Side-chain changes in a minibinder for glutaredoxin-S10

The target is monothiol glutaredoxin-S10 from Arabidopsis thaliana.

Target sequence: MDVVARLASQRAVVIFSKSTCCMSHAIKRLFYEQGVSPAIVEIDQDMYGKDIEWALARLGCSPTVPAVFVGGKFVGTANTVMTLHLNGSLKILLKEAGALWL

Starting binder sequence: EDEDEDEEETAEETTDVAYIVRKPFRKFKRFVRKLVREVRRRSGDGGDRIDRALKDLYRIFKGAAEEIREIVRRRIKRIRKRR

Predicted starting complex, target first:
């Protein structure tokens, strides 16, 4: 079983992050401001972090973090999430996944 | 006053933090500028909404940069604690 798929399906929003990655922290803050508490996987501190990073690279993530999953589905990296925020679609996506009620 | 008392951390440490934040910040600005142009083109004129969303992203990045500075400073402090 793909460890990324297992972890990503455990919560409505899961973010794979590195503790020293500025964009990872920015994306986490963005979700918090939407009223969502994402599950955070810090792959630079995780025992299986290298396996996770390899799996993220296979998804086409470059850079591999932040990688955002909503409703167990890969949404994209920082660029995609910022695009969704700027065009107004991020809240819609979160509501559709049951991560946000308002 | 109290914030400057730990300036004994060297310019090298400050440079490392600046590099860790400066490079992603330039990428962030470049990408966001490109996105704002695209969103304005597609939505016509959503000036207030786009401006508010842009201010959100900038404020969020500043907060993230402050967090990264703290993390790096704490890590460097642990390394340098050995005499």
């Amino acid at each position: 079983m793909d460890v990324v798929a297992r972890l990503a399906s455990q919560r409505a929003v899961v973010i794979f992050s590195k503790s020293t990655c500025c964009m990872s922290h920015a994306i986490k803050r963005l979700f918090y401001e939407q009223g969502v508490s994402p599950a955070i996987v810090e792959i630079d501190q995780d025992m299986y972090g290298k396996d996770i990073e390899w799996a993220l690279a296979r998804l086409g993530c470059s850079p591999t973090v932040p990688a955002v999953f909503v409703g167990g589905k890969f949404v994209g990296t920082a660029n995609t999430v910022m695009t969704l925020h700027l065009n107004g679609s991020l809240k819609i996506l979160l509501k559709e996944a049951g991560a946000l009620w308002l | 006053e109290d914030e400057d008392e730990d300036e004994e951390e060297t310019a090298e440490e400050t440079t490392d933090v600046a590099y860790i934040v400066r490079k992603p910040f330039r990428k962030f600005k470049r990408f966001v500028r490109k996105l704002v142009r695209e969103v304005r083109r597609r939505s016509g004129d959503g000036g207030d909404r786009i401006d508010r969303a842009l201010k959100d992203l900038y404020r969020i990045f500043k907060g993230a940069a402050e967090e990264i500075r703290e993390i790096v400073r704490r890590r460097i402090k642990r390394i340098r604690k050995r005499r």

All structures and outcomes described here are predicted by a model, and none has been checked by experiment.

The first variant makes two changes to the binder: Val21→Thr in helix 1 and Gly63→Leu in helix 2. Val21 has no steady contact with the target, and Gly63 only grazes the target's Arg29. The variant ranks better and becomes the baseline, the design on which further changes are made. Thr21 brushes the target's Cys22, while Leu63 rests against Arg29. Leucine may help by covering the hydrocarbon part of the arginine and by favoring a helix, though the two changes cannot be credited separately.

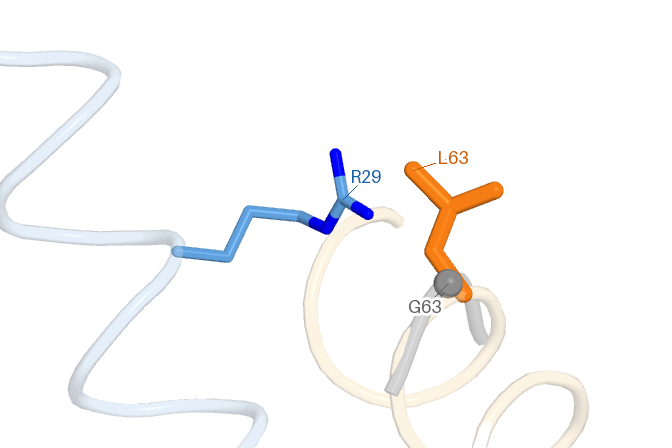
Gly63→Leu beside the target's Arg29, with the old side chain in gray, the new one in orange and the target in blue. Each close-up shows one of several predicted models, with close polar atoms joined by dashes; the text counts only contacts that most of the models share.

Ala64→His and Ile71→Glu come next, both in helix 2. Ala64 sits against the target's His25 and Ala26, and Ile71 lightly touches its Ser19 and His25. This pair ranks far worse and is dropped. No reliable complex emerges, so there are no new contacts to inspect. Histidine may be too large for the alanine's space, but the added charge could also contribute.

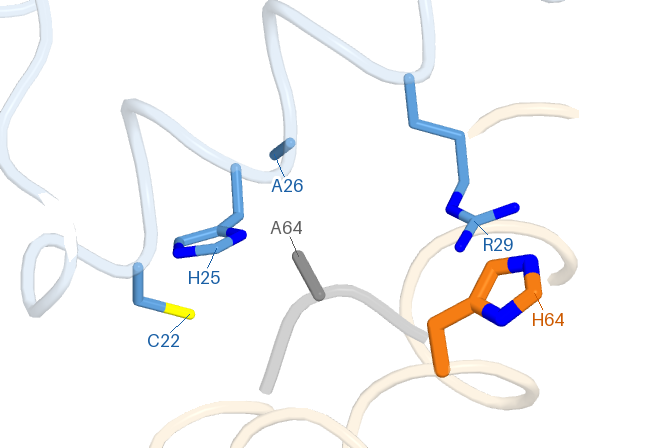
Ala64→His, superimposed on the baseline pose, with the target's Cys22, His25, Ala26 and Arg29.

Glu67→Asp shortens a binder side chain that hydrogen-bonds to the target's His25 and forms a salt bridge with its Arg29. The change is predicted to be tolerated, with no clear gain, so Glu67 stays. Aspartate keeps the salt bridge and lies against His25 without the hydrogen bond, suggesting that this bond is dispensable.

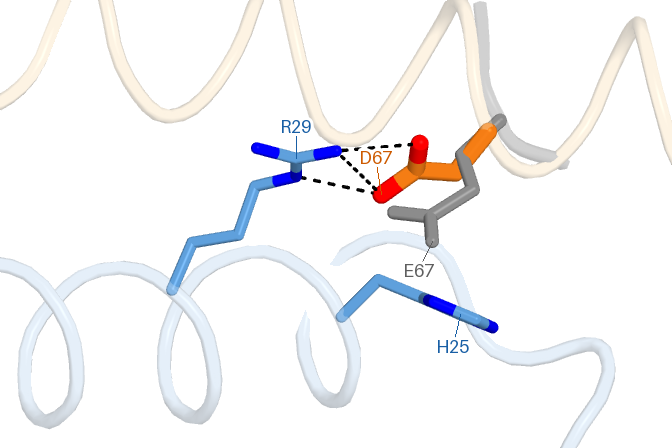
Glu67→Asp with the target's His25 and Arg29.

Ala64→Tyr, made alone, puts an aromatic ring where a methyl group meets the target's His25 and Ala26. The modelled interaction gets much weaker, and alanine is retained. The binder has no dependable placement, probably because its helix runs too close to the target's helix here to admit a ring.

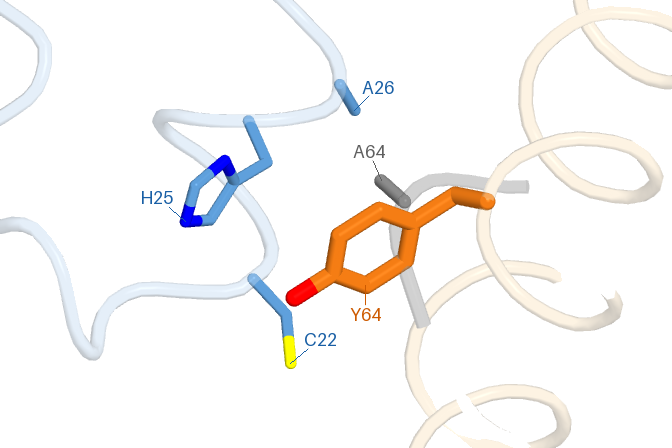
Ala64→Tyr with the target's Cys22, His25 and Ala26.

Another variant combines Phe28→Leu, Phe61→Val and Ile68→Glu. The binder's Phe28 contacts the target's Met23 and Met82, Phe61 contacts Cys22 and Met23, and Ile68 lies across Thr20, Cys21, Cys22 and His25. The combination ranks far worse and is discarded. The model cannot settle on a complex. Shrinking two hydrophobic side chains and charging a third plausibly undoes the packing around the target's Cys22 and Met23, but the share of each is unknown.

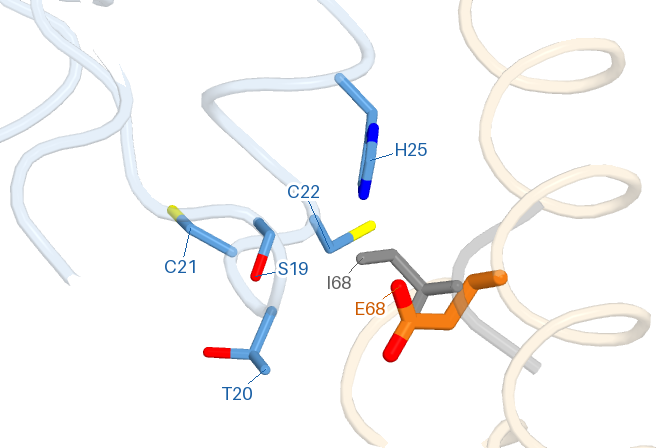
Ile68→Glu with the target's Ser19, Thr20, Cys21, Cys22 and His25.

Ala64→Ile tries a branched aliphatic side chain at the binder's contact with the target's His25 and Ala26. This is predicted to be severely damaging, and the baseline stands. Again no trustworthy pose is found. Since a nonpolar replacement fails just as tyrosine does, size is the likely problem.

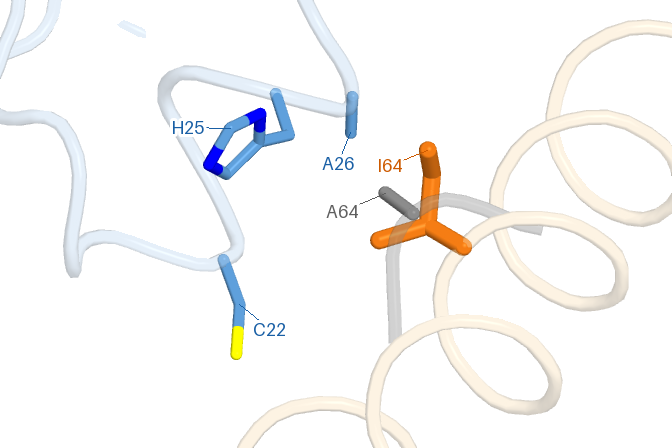
Ala64→Ile with the target's Cys22, His25 and Ala26.

Arg49→Glu and Arg59→Tyr replace two arginines in helix 2. Arg49 hydrogen-bonds to the backbone of the target's Leu86, and Arg59 forms a salt bridge with its Glu33. The variant ranks far worse, so both arginines stay. Its position on the target is uncertain. Glutamate cannot donate that hydrogen bond and tyrosine cannot form a salt bridge, so either loss, or both, could be responsible.

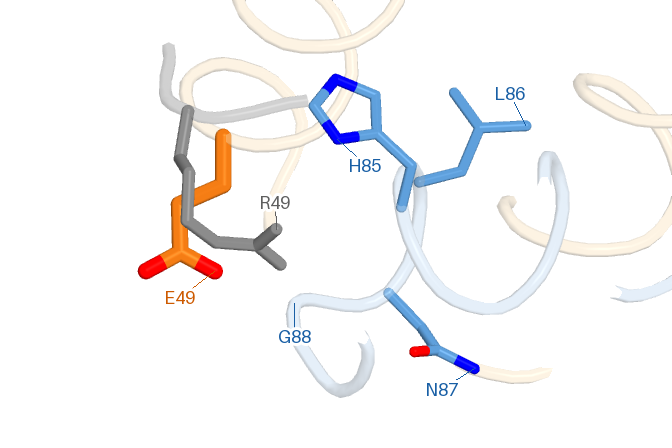
Arg49→Glu with the target's His85, Leu86, Asn87 and Gly88.

Arg59→Trp is then paired with Phe61→Leu. In the baseline, Arg59 pairs with the target's Glu33, and Phe61 covers its Cys22 and Met23. The modelled interaction weakens greatly, and neither change is kept. No convincing complex forms. The variant gives up both a positive charge and a broad hydrophobic contact, and this result cannot tell their costs apart.

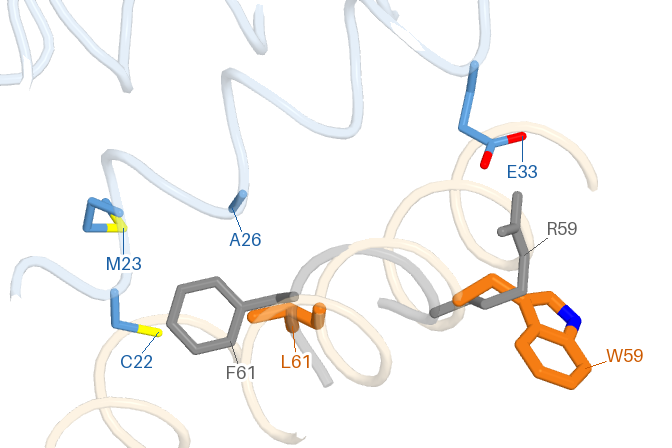
Phe61→Leu and Arg59→Trp with the target's Cys22, Met23, Ala26 and Glu33.

Farther along helix 2, Arg75→Phe replaces a residue that only skims the target's Thr20 and Gln45. It ranks worse and is set aside. Phe75 finds no steady partner. Such faint contacts do not explain the decline, although an exposed hydrophobic ring may suit this polar edge poorly.

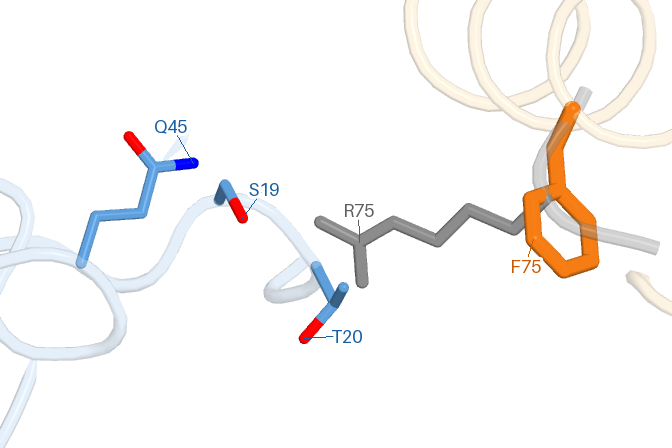
Arg75→Phe with the target's Ser19, Thr20 and Gln45.

Ile60→Val trims a single carbon from a binder residue that lies against the target's Ala26, Arg29, Leu30 and Glu33. The modelled interaction gets stronger, and this variant becomes the baseline. Val60 keeps the first three partners but no longer reaches Glu33. The binder's Asp56 now packs against the target's His85 and hydrogen-bonds to it, despite also lying near the like charge of Glu33. The smaller side chain may let the helix settle into a better fit.

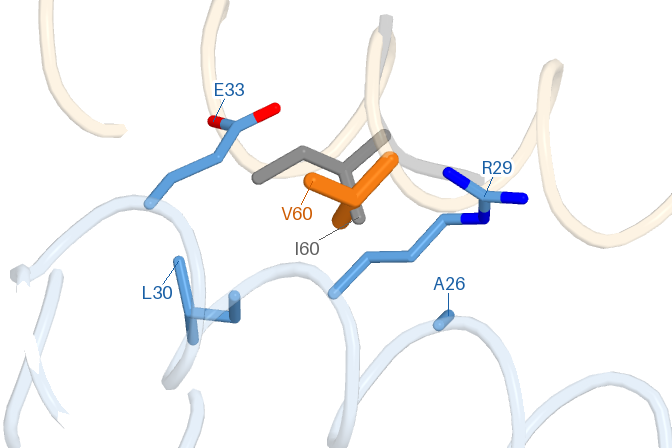
Ile60→Val with the target's Ala26, Arg29, Leu30 and Glu33.

Arg75→Gln puts a neutral polar side chain where the binder's arginine now grazes the target's Ser19 and Thr20. The ranking is essentially unchanged, and Arg75 remains. Gln75 makes no steady contact, and the binder's Ile68 loses touch with the target's Cys21. The arginine's charge thus seems unnecessary in this baseline, hinting that the earlier decline came from phenylalanine itself.

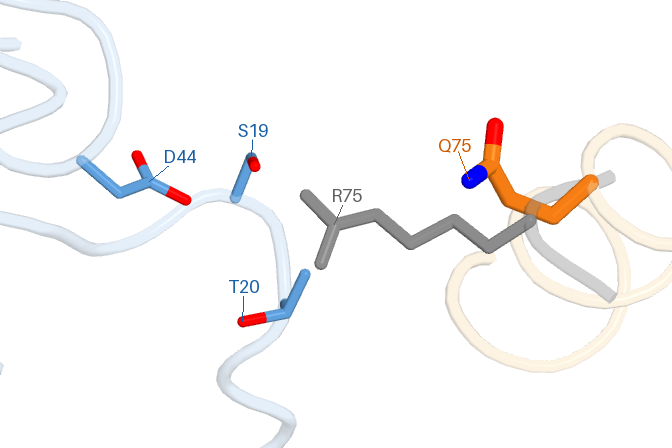
Arg75→Gln with the target's Ser19, Thr20 and Asp44.

Val36→Ala, Leu57→Glu and Ala64→Ile are made together. The binder's Val36 touches the target's Leu86, Leu57 nestles among Leu30, Met82, His85 and Leu86, and Ala64 meets Cys22, His25 and Ala26. The set is predicted to be very damaging and is rejected. No reliable pose remains. Ile64 has already failed alone and may suffice as a cause, though a charge in Leu57's largely nonpolar pocket is also likely to be costly.

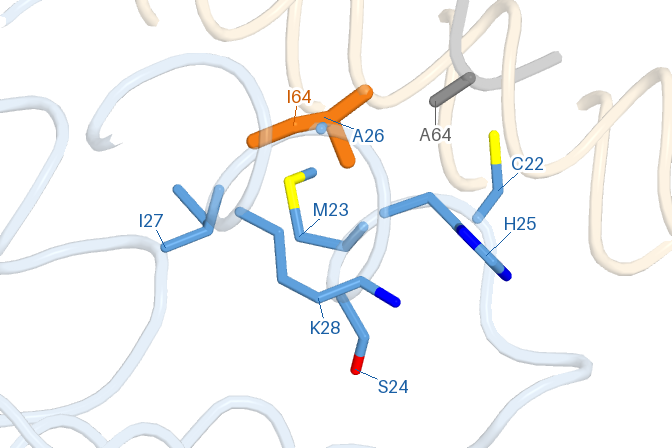
Ala64→Ile, superimposed on the baseline pose, with the target's residues from Cys22 to Lys28.

Phe61→Leu is now tested alone, at a binder position that contacts the target's Cys22, Met23 and Ala26. It ranks far worse, and phenylalanine stays. Leu61 loses Cys22 and hardly reaches the other two, while the binder's Val39, on helix 1, comes away from the target's Leu86 and Asn87. Hydrophobicity alone is evidently not enough: the ring's reach seems to hold the whole binder in place. This could also account for both earlier failures that included a smaller residue at 61.

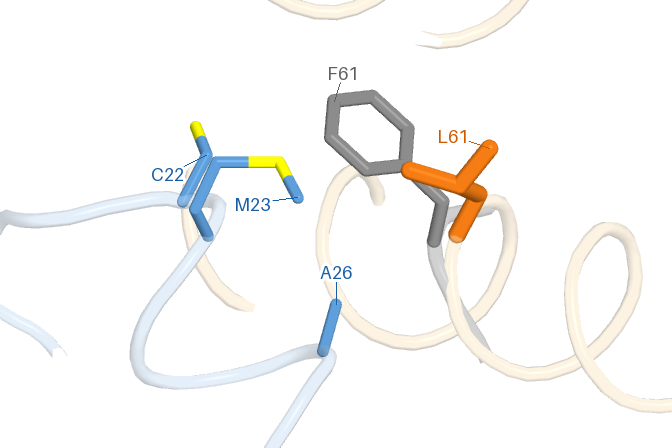
Phe61→Leu with the target's Cys22, Met23 and Ala26.

Ala64→Gly, Ile68→Thr and Ile71→Val shrink three residues along one face of helix 2. Ala64 abuts the target's Cys22, His25 and Ala26, Ile68 spans Thr20 to Cys22 and His25, and Ile71 grazes Ser19 and His25. Together the changes are predicted to be advantageous, and all enter the baseline. Gly64 only brushes alanine's former partners, Thr68 rests on Thr20 and Cys22, and Val71 settles onto Ser19. The binder's Thr21 and Pro24 also pack against the target's Cys22, and its Glu67 forms a salt bridge with the target's Lys28. Less bulk probably permits a closer approach, consistent with the failures of larger residues at 64, but no single change can claim the gain.

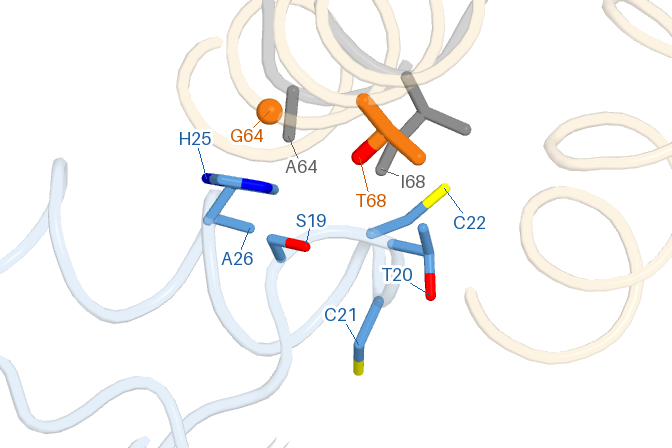
Ile68→Thr and Ala64→Gly with the target's Ser19, Thr20, Cys21, Cys22, His25 and Ala26.

Glu67→Asp returns, accompanied by Arg83→Gln at the binder's C terminus. Glu67 now lies against the target's His25 and pairs with its Lys28, while Arg83 has no steady contact. The variant ranks about level with the baseline and is not adopted. Asp67 keeps His25 and moves its salt bridge to the target's Arg29, and Gln83 remains free of steady contacts. Either basic neighbor appears able to partner an acid here.

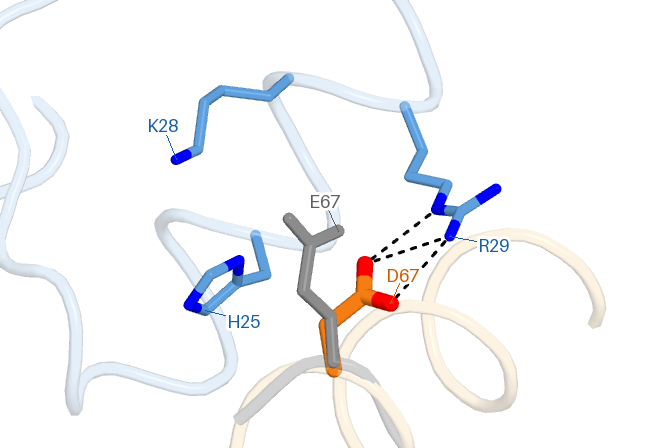
Glu67→Asp with the target's His25, Lys28 and Arg29.

Phe28→Tyr, Phe31→Tyr and Leu57→Met add two hydroxyl groups and a more flexible side chain to the binder. Phe28 contacts the target's Met23 and Met82, Phe31 skims Asn79, and Leu57 sits among Leu30, Met82, His85 and Leu86. The modelled interaction gets much weaker, and the baseline is kept. Yet Tyr28 adds a contact with the target's Ala78, and Tyr31 packs against Asn79 and Met82 and hydrogen-bonds to Thr83. Met57 loses Leu86, and the binder's Phe61 shifts from Cys22 toward Met82. A disturbed hydrophobic center may outweigh the gains, though the contacts do not clearly explain so large a drop.

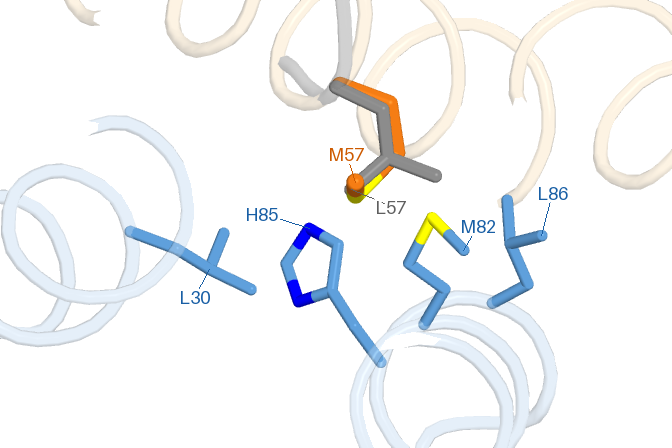
Leu57→Met with the target's Leu30, Met82, His85 and Leu86.

The best design overall carries Val21→Thr, Ile60→Val, Gly63→Leu, Ala64→Gly, Ile68→Thr and Ile71→Val. It ranks far better than the starting binder, and its interface is predicted with confidence.

Final binder sequence: EDEDEDEEETAEETTDVAYITRKPFRKFKRFVRKLVREVRRRSGDGGDRIDRALKDLYRVFKLGAEETREVVRRRIKRIRKRR

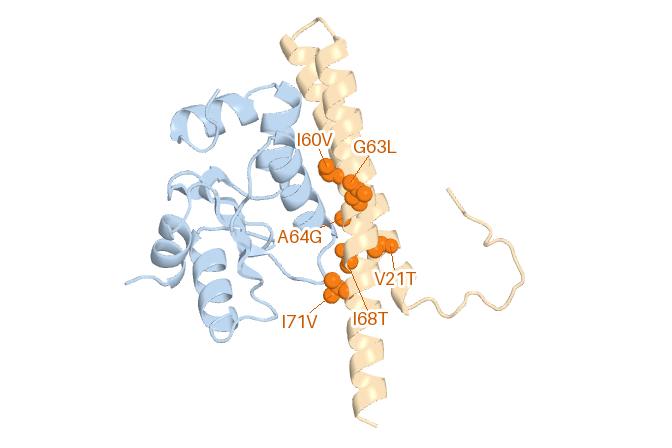
The final complex, with the target in pale blue, the binder in pale orange and the side chains that differ from the start as orange spheres.

For this target, the predictions favor a hydrophobic center flanked by small residues and complementary charges. The binder's Phe61, over the target's Cys22, Met23 and Ala26, is the clearest requirement, since even leucine falls short. The binder's Phe28 and Leu57 extend the packing to the target's Met82, and its Leu35, Val36 and Val39 gather around the target's Leu86, although none of these is tested alone.

Where helix 2 crosses the target, less bulk is favored: valine at binder position 60, glycine or alanine at 64, and, as part of a group with Gly64, threonine at 68 and valine at 71. At the margins, the best design places Leu63 against the target's Arg29, Asp56 against its His85 and Arg59 opposite its Glu33, and either acid serves at binder position 67. Arg75 ends up bonding to the target's Ser19 and Asp44, though glutamine was tolerated there earlier. The predictions argue against enlarging binder residue 64, shrinking 61, putting phenylalanine at 75 and, less certainly, adding charge to the hydrophobic center or removing Arg49 and Arg59 together.